# Nanobody swaps against a GIY-YIG nuclease family protein

The surface this nanobody covers on its target, a GIY-YIG nuclease family protein, consists mainly of a strand near the C-terminus, its neighbouring strands and nearby helices. Hydrophobic side chains lie there among charged ones. All structures and binding outcomes described here are computed rather than measured.

Target sequence: MKGTYVLVIKVKKKINICIGKLGKFTFPTGYYIYIGSGQNNLEKRVQRHLRKEKKLFWHVDYLLNHPEVEIKKIWIREGKRWECNLARKIAKDTGFKAMISKFGSSDCGCETHLFLVLKPGKEDKVLKQNRFFLLDSI

Starting nanobody: QVQLQESGGGLVQPGGSLRLSCIASGRRVSDLNVGWFRQVPGKERTFVSGIGKGDGDTYYVNSVKGRFTISRDRAKNTVYLQMNSLKPEDTAVYYCAAVDPDEGRRYWGQGTQVTVSS

Folding the sequences together gives this model.
Amino acid sequence: MKGTYVLVIKVKKKINICIGKLGKFTFPTGYYIYIGSGQNNLEKRVQRHLRKEKKLFWHVDYLLNHPEVEIKKIWIREGKRWECNLARKIAKDTGFKAMISKFGSSDCGCETHLFLVLKPGKEDKVLKQNRFFLLDSI
Amino acid sequence: QVQLQESGGGLVQPGGSLRLSCIASGRRVSDLNVGWFRQVPGKERTFVSGIGKGDGDTYYVNSVKGRFTISRDRAKNTVYLQMNSLKPEDTAVYYCAAVDPDEGRRYWGQGTQVTVSS
């Protein structure tokens, strides 16, 4: 499937993680959203993100590999263009905070594709308003 | 609270057709995001098709586009997966799943076996 996905991620405790070549970062406890896409394999990429044991390749792999980090929801929409479109909308929304510059955004001009949720429930509201389909809730 | 019951699986020849049914109870099926997933033994469960609540859109993975059609019958509180031009690669246990997009609860059926074999 060609499309955009959003992972709603819970960080259960404050953690420090090295994110590939980006450096070492502190992640406060809370909910995060990660925005990604797939050309022909969106469903397979999402499935891979759910696995704990995998080769670390993408920035998000380093975050998801940590034991205190869980995927809680998966939202999807058809079309890859929504990866950057949603990321730009979220970057301007005061209910979210961009934590790490260039996280998962090397292919585009977006500041980041990873955001801390500042207002609980805002992520669900924004995703519904942008016609994302809630695929799974864990 | 919400219960999902699949039916319509079976053995079919390549090129054949089956219609899977997912009957919901406890909630109106139009109030939920409903999807079909499938699982081959030894592999992870994978998304196949979905239909959004209300007048929501339909979703298909590339391997089933043009062959599978998801639909909803509000009167019977049922979601269907019409599977045409079936291939051996479609052999799996098919699961109906529903998600309440407002509350985030997930519900699964018990699954129905589809076998495509000559």

Residues are numbered sequentially along each chain, without an antibody numbering scheme. Every swap is in the binder, and each candidate is compared with the parent sequence, meaning the best design so far.

## Candidate 1

What does Tyr59Arg do in CDR2?

Computed binding goes down sharply. The tyrosine rests against the target's Phe133, whereas the arginine variant finds no reliable pose. A flexible, charged chain is probably a poor substitute for a flat ring beside that phenylalanine.

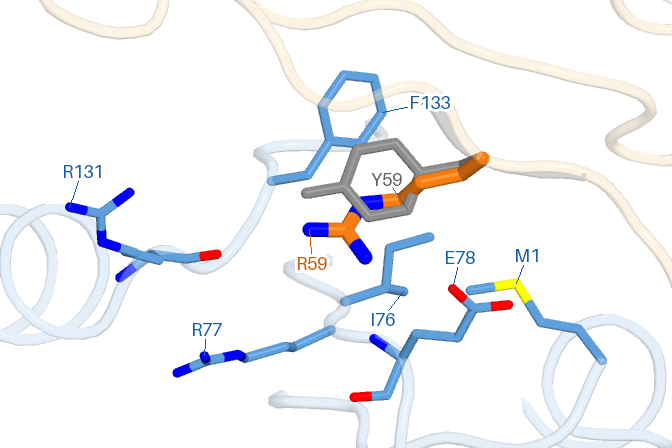
Tyr59Arg is overlaid on the parent's pose near target Arg77 and Phe133, with the old side chain gray, the new one orange and target residues blue. Here and below, any dashes link polar atoms that lie close in one sampled model; the text goes by what most predictions agree on, which may be fewer bonds.

## Candidate 2

How does Gly50Asn, also in CDR2, fare?

It is predicted to weaken binding greatly. Gly50 only grazes the target's Phe133, and with asparagine the complex cannot be modelled with confidence. There may be no room for a side chain here.

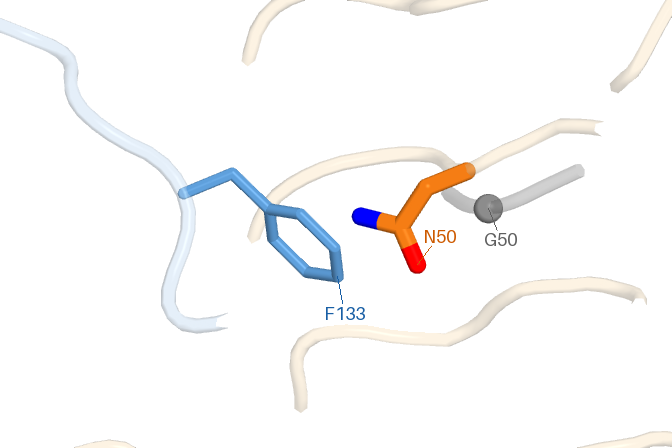
Gly50Asn is shown beside target Phe133.

## Candidate 3

What follows from Val99Ser/Pro101Leu in CDR3?

Predicted binding is greatly reduced. Both original residues lie against the target's Leu134. In a shifted pose, Ser99 meets target Asp136 and Leu101 meets target Lys73, while binder Asn33 loses its contact with target Phe133 and its hydrogen bond to the Leu134 backbone. Loosening the hold on this strand may be the cost, though neither swap can be blamed alone.

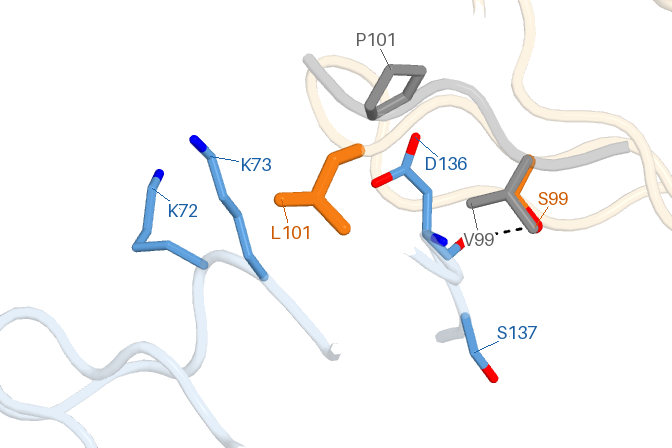
Val99Ser/Pro101Leu is shown near target Lys73 and Asp136, with the old binder overlaid on the new pose.

## Candidate 4

What happens with Tyr59Val/Val99Thr, spanning CDR2 and CDR3?

This candidate is far inferior by the score. The parent's side chains contact target Phe133 and Leu134 respectively, but the variant has no dependable pose. Losing an aromatic ring and adding a hydroxyl beside a leucine could each contribute.

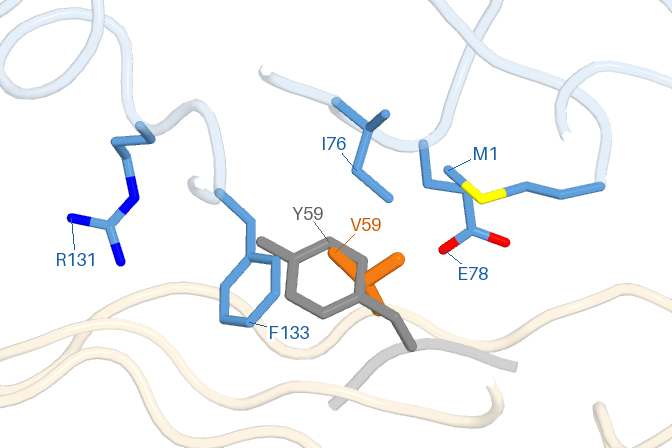
Tyr59Val is shown near target Ile76 and Phe133.

## Candidate 5

How does Pro101Met affect the design?

The nanobody is predicted to bind much more weakly. Pro101 sits against the target's Leu134, and no convincing pose emerges with methionine. With valine at 99, this loop may depend on the rigidity of Pro101.

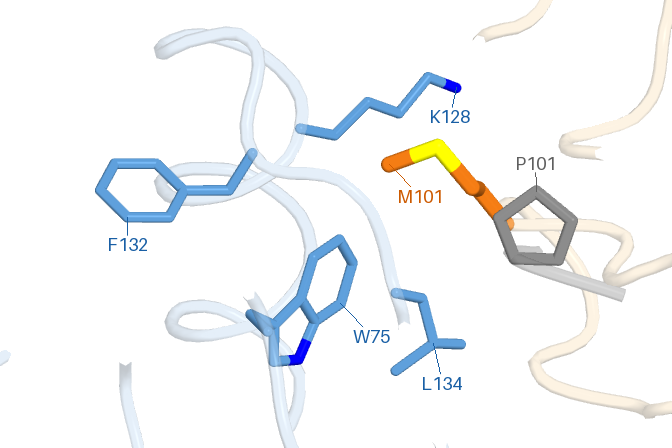
Pro101Met is shown near target Trp75, Lys128 and Leu134.

## Candidate 6

What is the effect of Val99Met?

Computed binding goes down. Valine contacts the target's Leu134, while methionine extends along Leu134, Leu135, Asp136 and Ser137. The contacts do not explain the decline, and touching more of the target is evidently no guarantee of improvement.

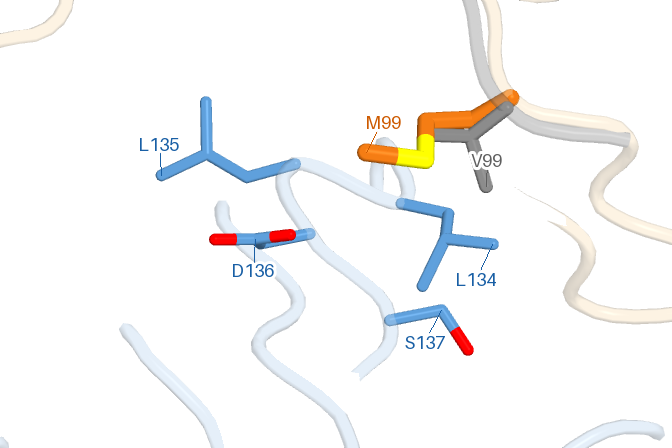
Val99Met is shown along target Leu134 to Ser137.

## Candidate 7

What does an acidic residue do, in Tyr59Glu?

Predicted binding is severely reduced. The ring that meets target Phe133 is gone, and the pose becomes uncertain. Since both charges fare badly here, the missing aromatic surface probably matters more than the sign of the charge.

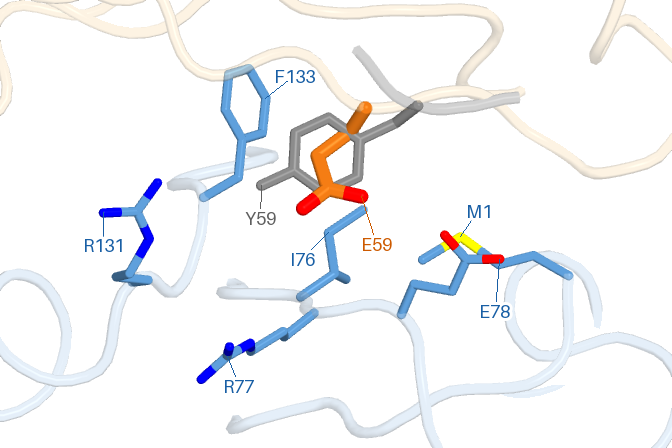
Tyr59Glu is shown near target Arg77, Glu78 and Phe133.

## Candidate 8

How does Ile51Leu/Asp100Thr, in CDR2 and CDR3, compare?

The pair is predicted to weaken binding. Position 51 brushes target Phe133 either way, while Thr100 loses the aspartate's faint contact with target Leu134. Binder Pro101 also leaves Leu134, and binder Asp102 loses its salt bridge to target Lys128. This suggests a disturbed CDR3, although the swaps are not tested separately.

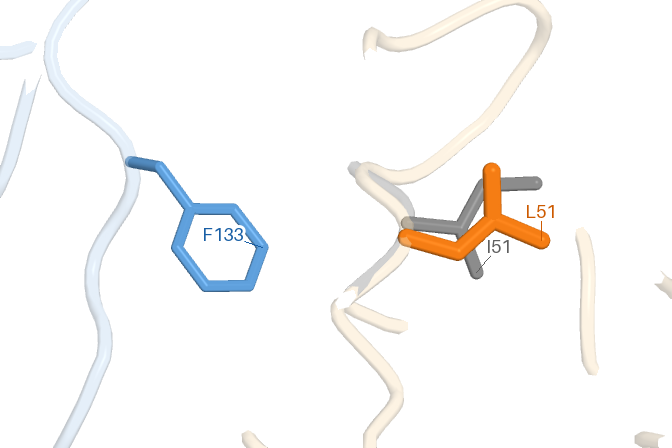
Ile51Leu is shown beside target Phe133.

## Candidate 9

What comes of Val99Pro?

Computed binding goes up, and this becomes the parent sequence. Where valine contacts target Leu134, proline lies against target Asp136. The pose shifts: binder Glu44 trades its hydrogen bond with target Gln47 for a salt bridge with target Lys44, and binder Asn33 lets go of target Phe133 and the Leu134 backbone.

Ser99 also reaches Asp136 in candidate 3, so that contact alone is an unlikely explanation. Proline restricts the backbone and may hold CDR3 in a useful shape.

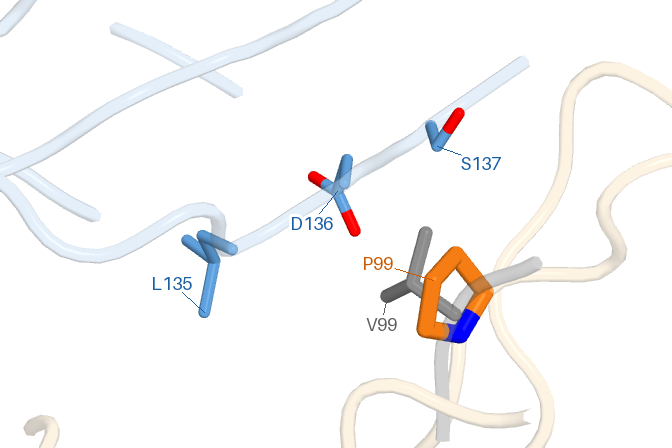
Val99Pro is shown near target Leu135, Asp136 and Ser137, with the old binder overlaid on the new pose.

## Candidate 10

With Pro99 carried forward, what does Gly50Pro/Gly52Thr do?

Predicted binding is drastically reduced. Both CDR2 glycines lightly touch target Phe133, and replacing them leaves no trustworthy pose. Added bulk or lost backbone freedom could be responsible, at either position.

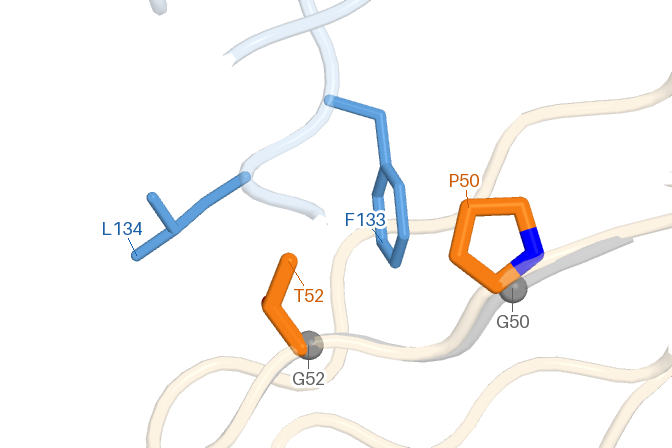
Gly50Pro/Gly52Thr is overlaid on the parent's pose near target Phe133 and Leu134.

## Candidate 11

How does Val34Asp/Gly50Val, in CDR1 and CDR2, turn out?

It is far inferior by the score. Val34 has no consistent target contact, Gly50 skims target Phe133, and the variant cannot be placed reliably. Crowding at 50 is plausible, but a charge at 34, which usually faces a nanobody's core, could also upset the fold.

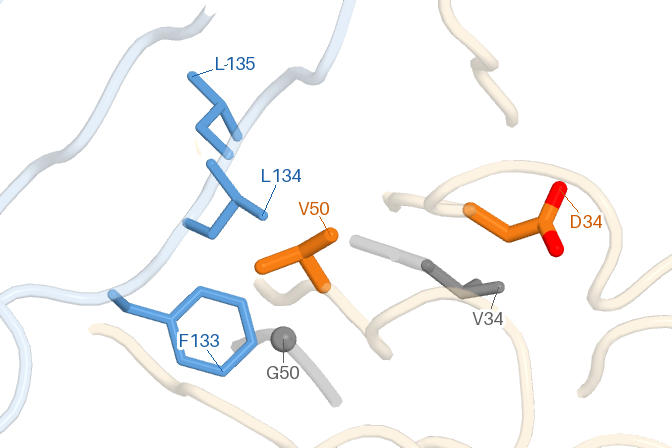
Val34Asp/Gly50Val is shown near target Phe133, Leu134 and Leu135.

## Candidate 12

What does lengthening a CDR2 side chain with Asp57Glu do?

Predicted binding is essentially unchanged, so the parent sequence stays. Asp57 forms a salt bridge with target Lys128, whereas glutamate only brushes that lysine and Phe133. Binder Glu44 also stops packing against target Lys44. The bridge from position 57 seems to contribute little, as is common for exposed charge pairs.

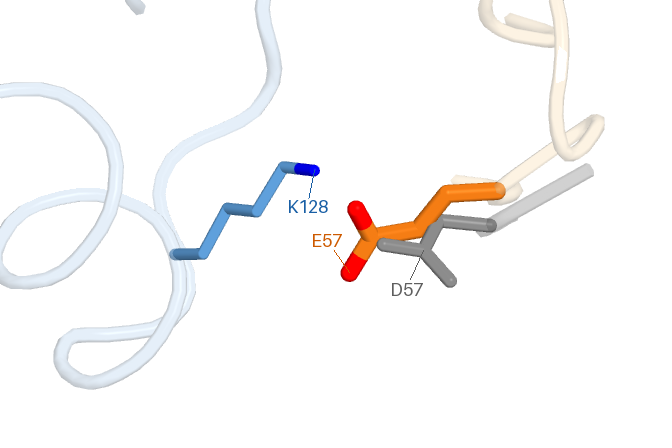
Asp57Glu is shown beside target Lys128.

## Candidate 13

What is the result of Pro101Leu/Arg106Gln in CDR3?

Computed binding holds about level, and neither swap is kept. Pro101 hardly reaches target Ser137 and Ile138, but in a shifted pose leucine nestles against target Lys73, Trp75, Asp124 and Leu134. Gln106 replaces the arginine's salt bridge to target Asp136 with hydrogen bonds to that residue and the neighbouring backbone. Binder Asn33 regains its hold on the strand. Gains in packing may offset the lost charge pair, but the effects cannot be separated.

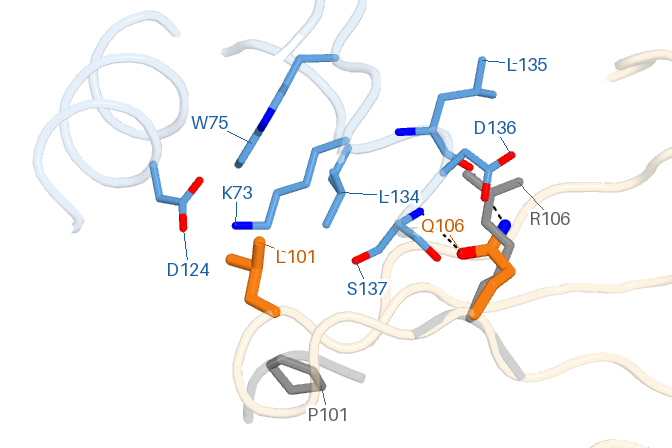
Pro101Leu/Arg106Gln is shown near target Trp75 and Asp136, with the old binder overlaid on the new pose.

## Candidate 14

Where does Gly50Met leave the design?

It is predicted to bind far more weakly. Glycine's slight contact with target Phe133 gives way to a complex with no credible pose. Polar and hydrophobic replacements alike fare badly, which points to a need for glycine's small size or backbone freedom.

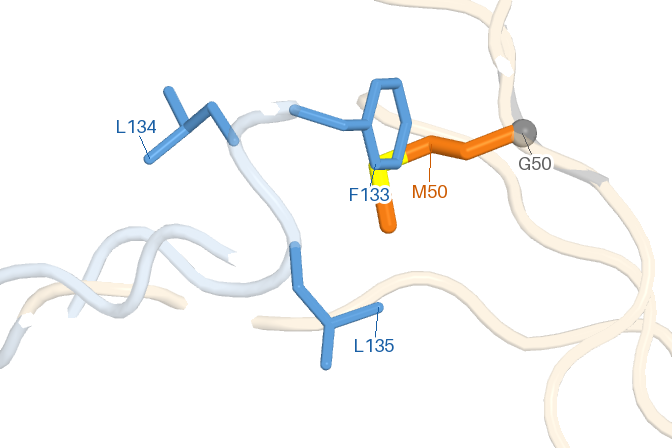
Gly50Met is overlaid on the parent's pose near target Phe133, Leu134 and Leu135.

## Candidate 15

What does Ile51Asp/Tyr59Phe do in CDR2?

Computed binding goes down. Position 51 still only grazes target Phe133. In this parent, Tyr59 contacts Phe133 and hydrogen-bonds to the backbone of target Glu78. Phenylalanine loses that bond but, in a shifted pose, lies against target Met1, Arg77, Glu78 and Phe133. The missing hydroxyl or a charge at the normally buried position 51 could account for the decline.

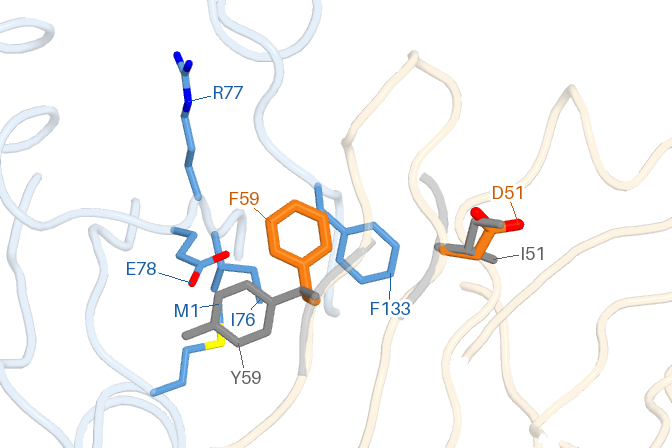
Ile51Asp/Tyr59Phe is shown near target Glu78 and Phe133, with the old binder overlaid on the new pose.

## Candidate 16

How does Asn33Asp/Pro101Leu, in CDR1 and CDR3, perform?

Predicted binding is improved, and both swaps are kept. The parent's Asn33 and Pro101 make only glancing contact with the target's C-terminal stretch. After a shift in pose, Asp33 rests on target Phe133 and Leu134 and hydrogen-bonds to the Leu134 backbone. Leu101 lies against target Trp75, Asp124 and Lys128, while its backbone bonds to target Lys73. Binder Glu44 returns to target Gln47 and Arg51.

Aspartate can accept a backbone hydrogen bond, and leucine suits a tryptophan's broad face, but neither swap is isolated. Leu101 may rely on Pro99 to shape the loop, since it fares poorly alongside Ser99.

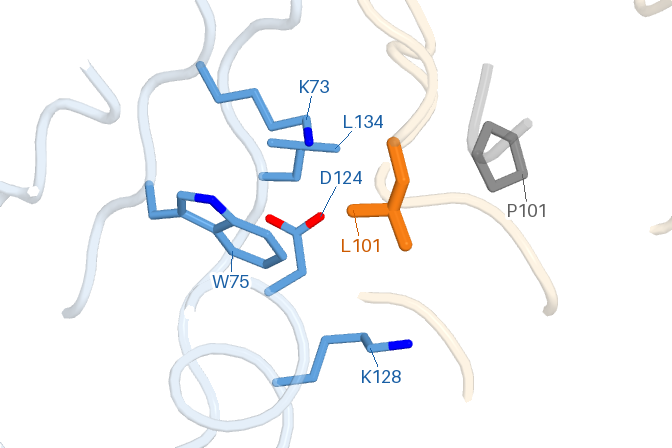
Pro101Leu is shown near target Lys73, Trp75, Asp124 and Lys128, with the old binder overlaid on the new pose.

## What the target wants from a binder

The best design carries Asn33Asp/Val99Pro/Pro101Leu. It is far superior to the start by the score, and its interface is modelled with confidence.

Final nanobody: QVQLQESGGGLVQPGGSLRLSCIASGRRVSDLDVGWFRQVPGKERTFVSGIGKGDGDTYYVNSVKGRFTISRDRAKNTVYLQMNSLKPEDTAVYYCAAPDLDEGRRYWGQGTQVTVSS

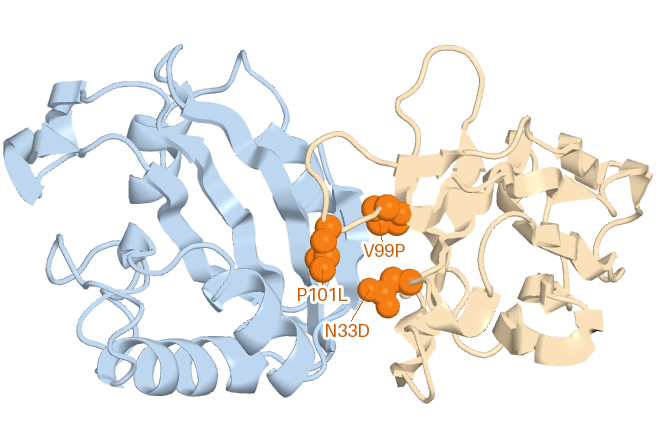
The final complex is shown with the target pale blue, the binder pale orange and side chains that differ from the start as orange spheres.

The predictions favor a binder that follows the target from Phe133 to Ile138. Around target Phe133, they favor tyrosine at binder position 59 and glycine at 50. In CDR3 they favor proline at 99, together with leucine at 101 reaching target Trp75 and, in CDR1, aspartate at 33 bonding to the target's Leu134 backbone. The binder's framework residues Phe37 and Phe47 cover target Leu135, though neither is varied.

Salt bridges complete the modelled interface, joining binder Glu44, Asp57, Lys65 and Arg106 to target Arg51, Arg131, Glu78 and Asp136 respectively. Swaps involving 57 and 106 make little overall difference in the parent where they are tried.

The predictions argue against any side chain at 50, charged replacements for Tyr59, and methionine at 99 or 101 in the starting loop. They favor a CDR3 that is suitably shaped over one that merely touches more of the target.